Minibinder design against a halobacterial ArsR family regulator

The target is an ArsR family transcriptional regulator from Halobacteria, possibly a single domain of it.

Target sequence: MTAGSDLDEITDLLDDPYARDILAETSKEPLSAKMLTQRCEASLPTIYRRIDRLQDHDLLAAHQQIDPGGHHYKTYQARLKRVVISLDSGTYTVEINRTEQGAADRFSDLVEGLR

Starting minibinder, 87 residues: DDADDAQYSLMYTYLDRAKDYYDFLEVYAGSDDDGFFAPRIRRARRKLRRLRRRLRATDGPDYDLQRELRDLARELERLARRYLRSR

Co-folded model of the target and the binder:
């Protein structure tokens, strides 16, 4: 008997080729949504919908950047390292291993922007 | 169609900004004992959830939605500033 929630969620997410491509590309280097449309050959709505889903599952981190003209934009970096799905005596368990991300660093940039 | 892409990206920029401020407030101000932050954080969470659903259903620029996302991001920014001043 499975609880169903974690297994269903991760398998549905990874069944999506755009989600897998975004994770693969952003594991190599941080990329903007515009760069991802080019790398993944997809529309901007397609890319953003997957970014949003991946962020909901804490598999994608966003970093705020400032271009030379002072304009803010986001780059995204994969947090997924490993998914382990185990089956024992009719029960599925899921373990998701992620890269580390310091919460203090994230909010430090946010607080500085409030100045 | 670079203008449409820029407008579409801007909607997600405001969503991301709102999420950043919301996450900050949830972590640091969520246990506020005087009751000022908690109800405002809960109200913002419901609004954020509603606007995200609308954004997920949108395939192109939506100026009304952009405005609502911007307003939410600004509301949460003001709340974050108030929290920092109270410290």
């Amino acid at each position: 008997m499975t609880a169903g929630s974690d297994l269903d969620e991760i398998t549905d997410l990874l069944d999506d080729p755009y989600a897998r491509d975004i994770l693969a590309e952003t594991s190599k280097e941080p990329l903007s949504a515009k760069m991802l449309t080019q790398r993944c050959e997809a529309s901007l709505p397609t890319i953003y919908r997957r970014i949003d889903r991946l962020q909901d599952h804490d598999l994608l981190a966003a970093h705020q950047q400032i271009d030379p003209g002072g304009h803010h934009y986001k780059t995204y970096q994969a947090r997924l390292k490993r998914v382990v799905i185990s089956l024992d005596s009719g029960t599925y368990t899921v373990e998701i291993n992620r890269t580390e991300q310091g919460a203090a660093d994230r909010f430090s940039d946010l607080v500085e922007g409030l100045r | 169609d670079d203008a449409d892409d820029a407008q579409y990206s801007l909607m997600y920029t405001y969503l991301d900004r709102a999420k950043d401020y919301y996450d900050f407030l949830e972590v640091y101000a969520g246990s506020d004992d005087d009751g000022f932050f908690a109800p405002r954080i809960r109200r913002a969470r419901r609004k954020l959830r509603r606007l995200r659903r609308r954004l997920r259903a949108t395939d192109g620029p939506d100026y009304d939605l952009q405005r609502e996302l911007r307003d939410l991001a600004r509301e949460l920014e003001r709340l974050a500033r108030r929290y920092l001043r109270s410290r």

The site has two parts. One target helix presents Leu44, Pro45 and Tyr48, followed by the charged Arg49, Asp52 and Asp56. The target's C-terminal helix offers Arg106 and the hydrophobic Phe107, Leu110, Val111 and Leu114. Binder helix 1 spans both parts, helix 2 and a loop meet the first, and helix 3 meets the second. All structures and outcomes here are computed, and none is measured.

1. In the presence of Tyr21Arg, predicted binding appears unaffected. Binder Tyr21, in helix 1, lies against target Leu110 and Leu114, whereas arginine reaches only Leu110. The ring's contact with the second leucine seems dispensable. The starting design remains the incumbent.

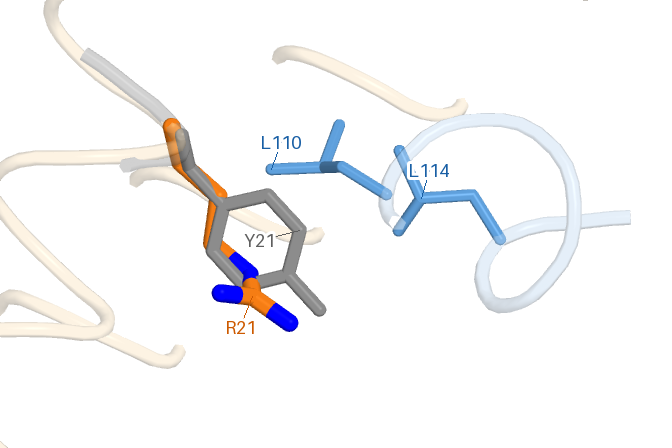
Tyr21Arg with target Leu110 and Leu114, showing the old side chain in gray, the new in orange and target residues in blue. Dashes in these pictures mark polar contacts in a single prediction; some don't hold up in repeat predictions, and the text doesn't count them.

2. Under Leu84Phe, modelled binding is about the same. In helix 3, phenylalanine keeps the leucine's contacts with target Val111 and Leu114 and adds Arg115. Target Leu114 also gains binder Phe24 and Ala80 as partners while losing Glu77. This rearranged packing brings no evident benefit and is not kept.

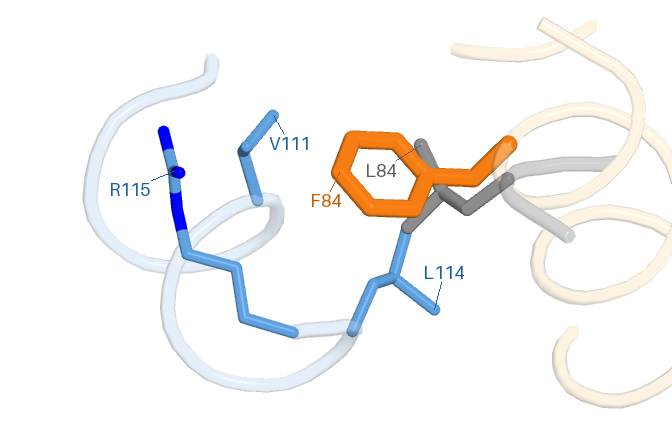
Leu84Phe with target Val111, Leu114 and Arg115.

3. Following Tyr28Arg, predicted binding is essentially unaltered. This helix 1 position gives up aromatic packing against target Phe107 for a salt bridge to target Asp105. The two may offset each other, and the incumbent stays.

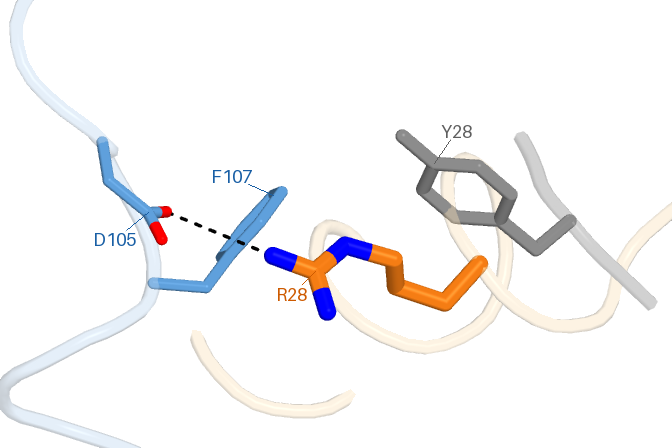
Tyr28Arg with target Asp105 and Phe107.

4. Binding after Tyr12Asp+Arg52Tyr is predicted to be far worse than the incumbent's. Beforehand, binder Tyr12 in helix 1 rests on target Tyr48, and binder Arg52 in helix 2 pairs with target Asp52 and Asp56. The candidate cannot be placed reliably and is dropped. Adding an acid and removing a base near acidic target residues is plausibly unfavorable, but neither change is isolated.

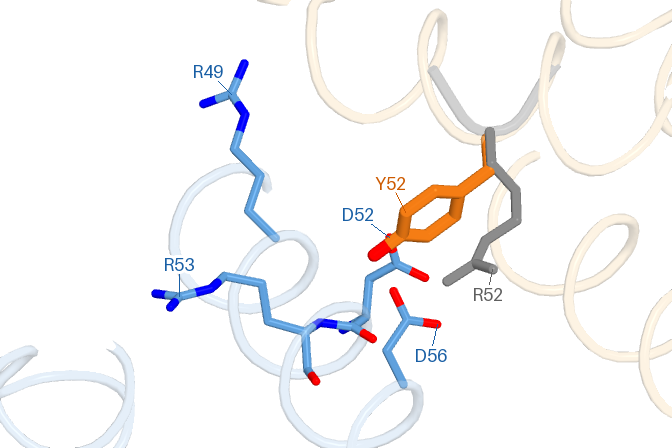
Arg52Tyr laid onto the earlier pose, with target Arg49, Asp52, Arg53 and Asp56.

5. In the presence of Tyr21Trp, computed binding appears unchanged. The larger ring meets the same target residues, Leu110 and Leu114, while binder Phe24 loses touch with Leu110. Extra aromatic bulk seems only to redistribute the packing, and tyrosine stays.

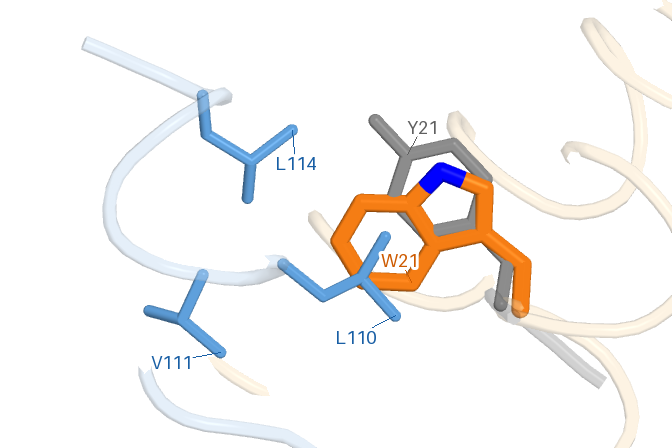
Tyr21Trp with target Leu110, Val111 and Leu114.

6. Under Val27Leu, predicted binding is unaffected. Both aliphatic side chains reach from helix 1 to target Phe107. The longer leucine finds no additional partner and is not kept.

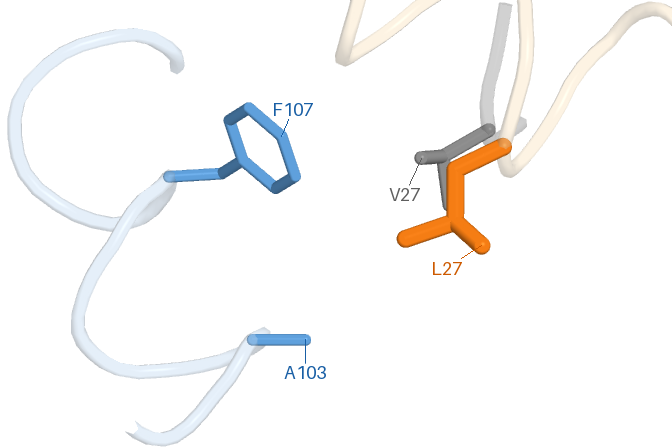
Val27Leu with target Ala103 and Phe107.

7. Following Asp23Gly, modelled binding is essentially unaltered. This helix 1 position loses its packing and salt bridge with target Arg106 and now only grazes Phe107. Binder Asp5 also leaves target Leu44. These contacts apparently contribute little, and the incumbent holds.

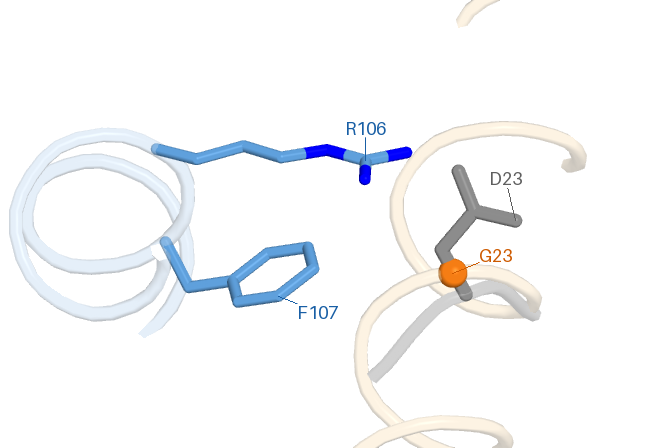
Asp23Gly with target Arg106 and Phe107.

8. Binding after Tyr12Gln is predicted to be far better than the incumbent's. Glutamine still rests on target Tyr48. Binder Arg56, in helix 2, gains packing against target Tyr48 and Arg49, as does binder Arg52 against target Asp52. Meanwhile, binder Ser9 loses its packing with Tyr48, and binder Lys19 its polar links to target Asp52 and Gln55. The slimmer, flexible side chain may let helix 2 settle against the target when Arg56 is present. This candidate becomes the incumbent.

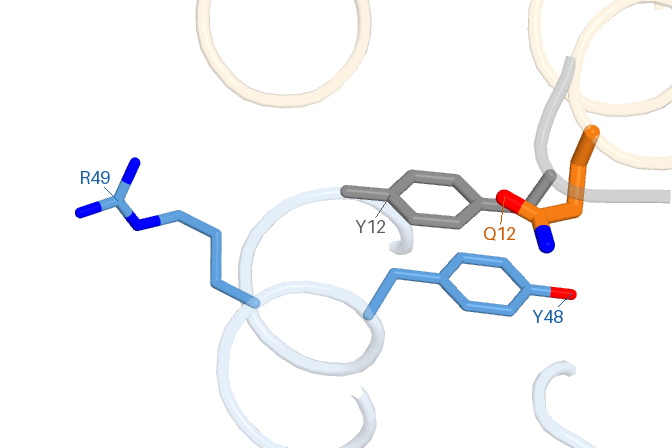
Tyr12Gln with target Tyr48 and Arg49.

9. In the presence of Thr13Asp+Arg56Phe, predicted binding appears greatly diminished. Binder position 13, in helix 1, has no consistent target contact before or after. Phe56 still touches target Arg49 and Asp52 but lacks the arginine's salt bridge to Asp52 and its contact with Tyr48. Binder Lys19 regains its bridge to Asp52, evidently without making up the difference. The pair is dropped.

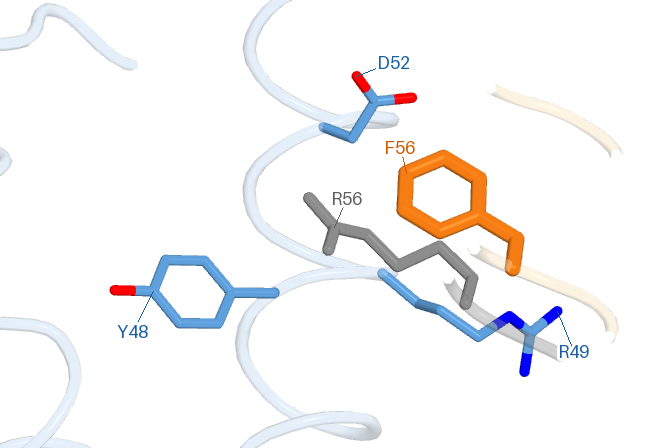
Arg56Phe with target Tyr48, Arg49 and Asp52.

10. Under Arg56Phe alone, modelled binding is far worse. The ring lies against target Tyr48, Arg49 and Asp52, as arginine does, and a backbone hydrogen bond to Arg49 appears. With the packing partners preserved, the lost salt bridge to Asp52 is a likely cost in this Gln12 background. The incumbent stays.

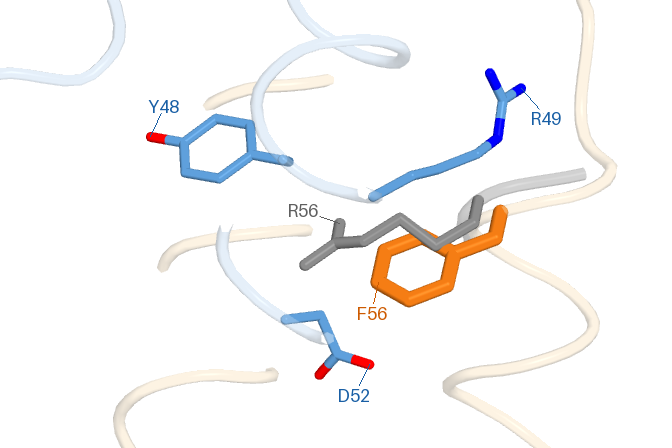
Arg56Phe beside target Tyr48, Arg49 and Asp52.

11. Following Tyr8Asp, predicted binding is sharply reduced. Binder Tyr8, in helix 1, covers target Leu44, Pro45 and Tyr48, and with aspartate no dependable bound arrangement emerges. A short, charged side chain probably cannot cover this largely nonpolar patch and is costly to remove from water. Tyrosine stays.

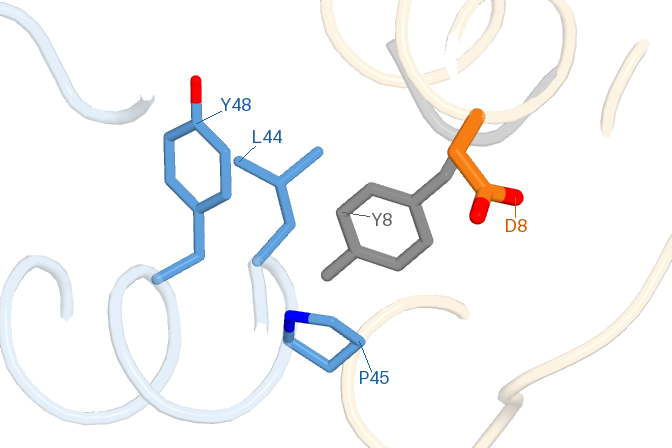
Tyr8Asp laid onto the earlier pose, with target Leu44, Pro45 and Tyr48.

12. Binding after Asp23Gln is predicted to be on par with the incumbent's. Glutamine keeps contact with target Phe107 but loses the salt bridge to Arg106, while binder Lys19 gains a hydrogen bond to target Gln55. The bridge again looks optional, and the change is not adopted.

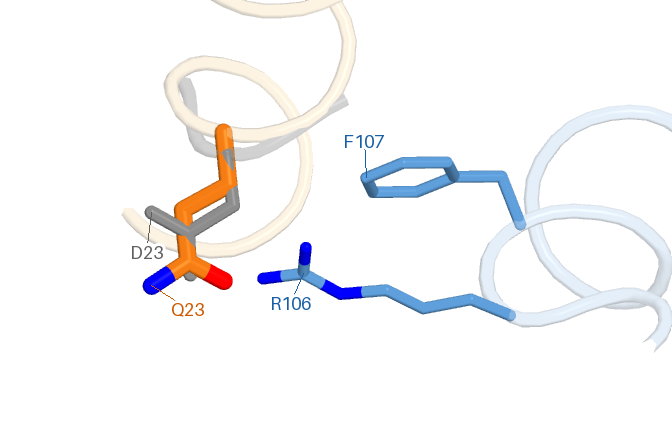
Asp23Gln with target Arg106 and Phe107.

13. In the presence of Arg52Ala+Arg56Lys, computed binding appears greatly diminished. In the incumbent, both binder arginines pair with target Asp52, and Arg52 also pairs with target Asp56. Alanine removes one charge, while lysine keeps the other but lacks the flat guanidinium group. Either could matter. The candidate has no trustworthy placement and is dropped.

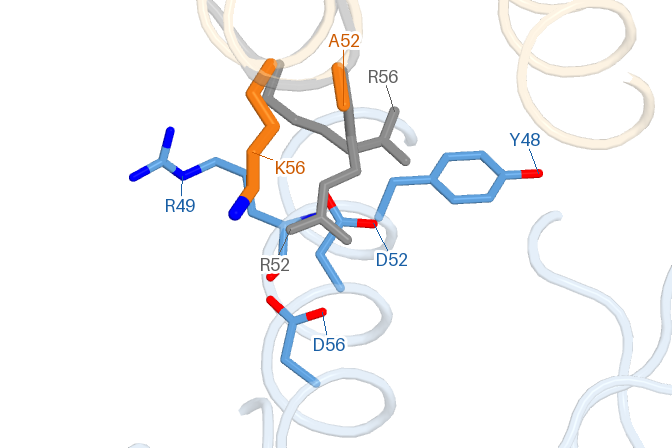
Arg52Ala+Arg56Lys laid onto the earlier pose, with target Tyr48, Arg49, Asp52 and Asp56.

14. Under Gln12Trp+Arg56Phe, predicted binding is better. Tryptophan extends the reach of position 12 from target Tyr48 to Arg49 and Asp52. Binder Phe56 gives up the Asp52 salt bridge and the Tyr48 contact, still touches Arg49 and Asp52, and adds a backbone hydrogen bond to Arg49. Binder Ser9 now packs and hydrogen-bonds with target Tyr48, and binder Asp16 forms a salt bridge with target Lys74. Only Trp12 separates this from candidate 10, so it accounts for the recovery when Phe56 is present, perhaps because the two rings cover this helix face together. Both changes pass into the new incumbent.

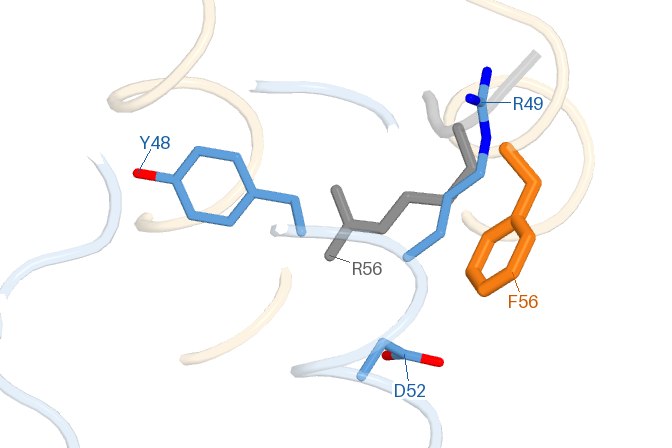
Arg56Phe with target Tyr48, Arg49 and Asp52.

15. Following Trp12Phe+Asp23Tyr, modelled binding is sharply reduced. Binder Phe12 meets target Tyr48 and Ile51 but not Arg49 or Asp52, and binder Tyr23 keeps target Phe107 without the Arg106 bridge. Binder loop residues Thr58 and Asp59 both release target Arg49, although binder Asp20, Arg52 and Phe56 gain packing. Earlier tolerance at position 23 suggests that losing tryptophan is the cause, but tyrosine there is never tested alone. The pair is dropped.

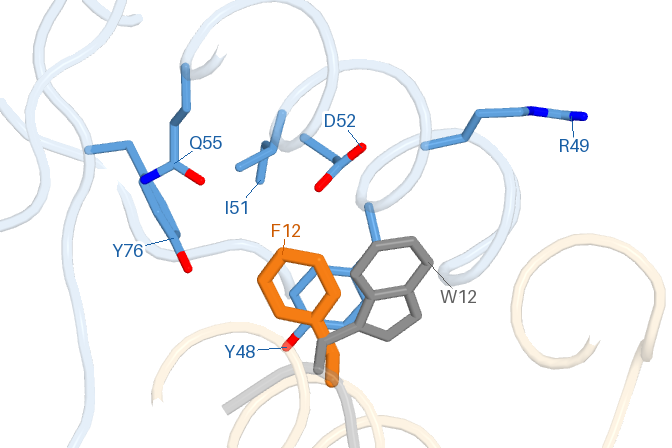
Trp12Phe with target Tyr48, Arg49, Ile51 and Asp52.

16. Binding after Leu15Val+Asp16Ser is predicted to be on par with the incumbent's. In helix 1, valine loses the leucine's faint contact with target Asp52. Serine removes a negative charge close to that same acid, but turns the salt bridge to target Lys74 into a hydrogen bond. Less repulsion may balance less attraction, and neither change is kept.

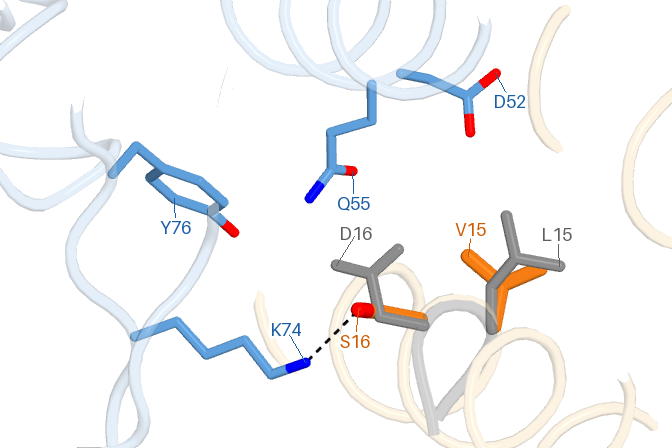
Leu15Val+Asp16Ser with target Asp52, Gln55, Lys74 and Tyr76.

17. In the presence of Val27Ala, predicted binding appears unaffected. Alanine still reaches target Phe107, as valine and leucine do, so size seems to matter little across this range. Valine stays.

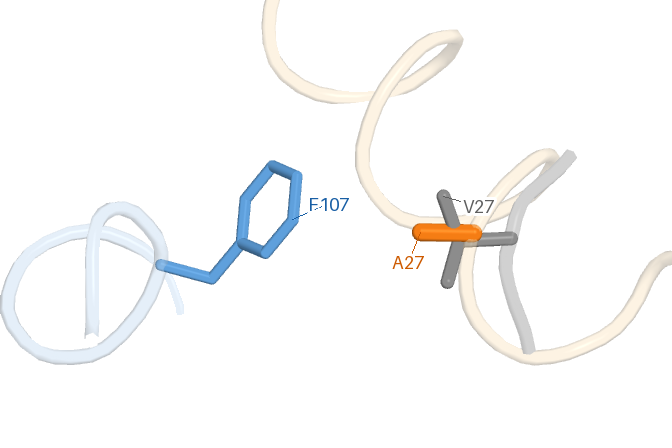
Val27Ala with target Phe107.

18. Under Asp59Phe+Ala80Tyr, computed binding is far worse. In the incumbent, loop residue Asp59 forms a salt bridge with target Arg49, and Ala80 in helix 3 just brushes target Leu114. The candidate yields no reliable complex and is dropped. The lost charge pair, crowding by tyrosine, or both could be responsible.

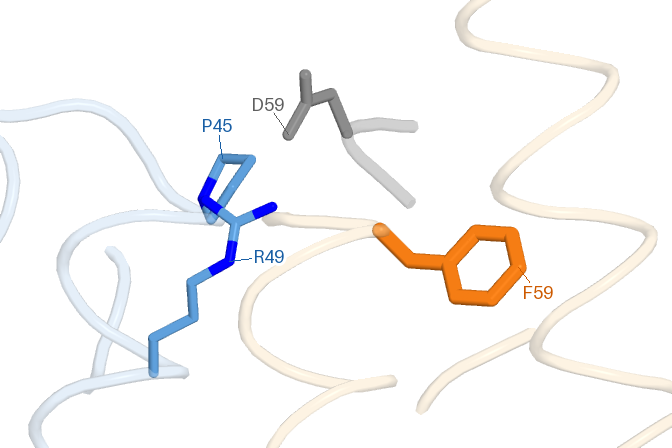
Asp59Phe laid onto the earlier pose, with target Pro45 and Arg49.

The best design overall is candidate 14, which differs from the start by Tyr12Trp+Arg56Phe. It is predicted to bind far better than the starting design, and its interface is modelled with confidence.

Final sequence: DDADDAQYSLMWTYLDRAKDYYDFLEVYAGSDDDGFFAPRIRRARRKLRRLRRRLFATDGPDYDLQRELRDLARELERLARRYLRSR

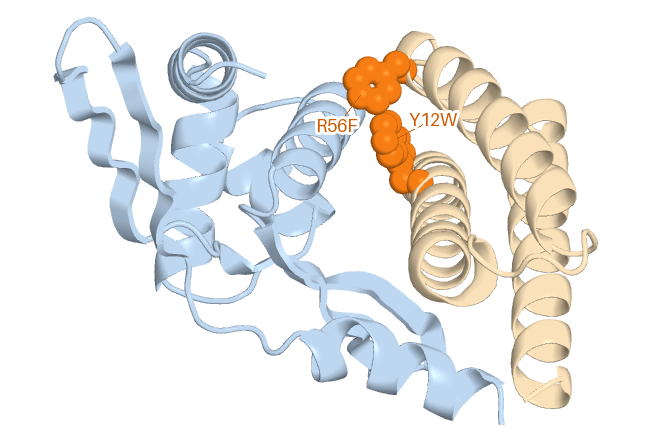
The final complex, with the target pale blue, the binder pale orange and the Tyr12Trp+Arg56Phe side chains as orange spheres.

The predictions favor a binder anchored on the target helix running from Leu44 to Asp56. At binder position 8, they favor an aromatic ring over target Leu44, Pro45 and Tyr48, and strongly disfavor aspartate. Binder positions 12 and 56 are best chosen together: glutamine with arginine does well, tryptophan with phenylalanine does better, and glutamine with phenylalanine should be avoided. Complementary charges also look worth keeping, with binder Arg52 facing target Asp52 and Asp56, and binder Asp59 facing target Arg49. That evidence comes only from paired changes, as do the cautions against aspartate or phenylalanine at binder position 12 and tyrosine at 80.

At the target's hydrophobic C-terminal helix, the predictions are more permissive. Binder positions 21, 23, 27, 28 and 84 accept every single change tried, with no gain from larger side chains. Binder Phe24, which covers target Phe107, Leu110 and Val111, is never varied, so its importance is untested. Overall, the predictions favor keeping this nonpolar cover while fitting aromatic packing and matched charges around target Tyr48, Arg49 and Asp52.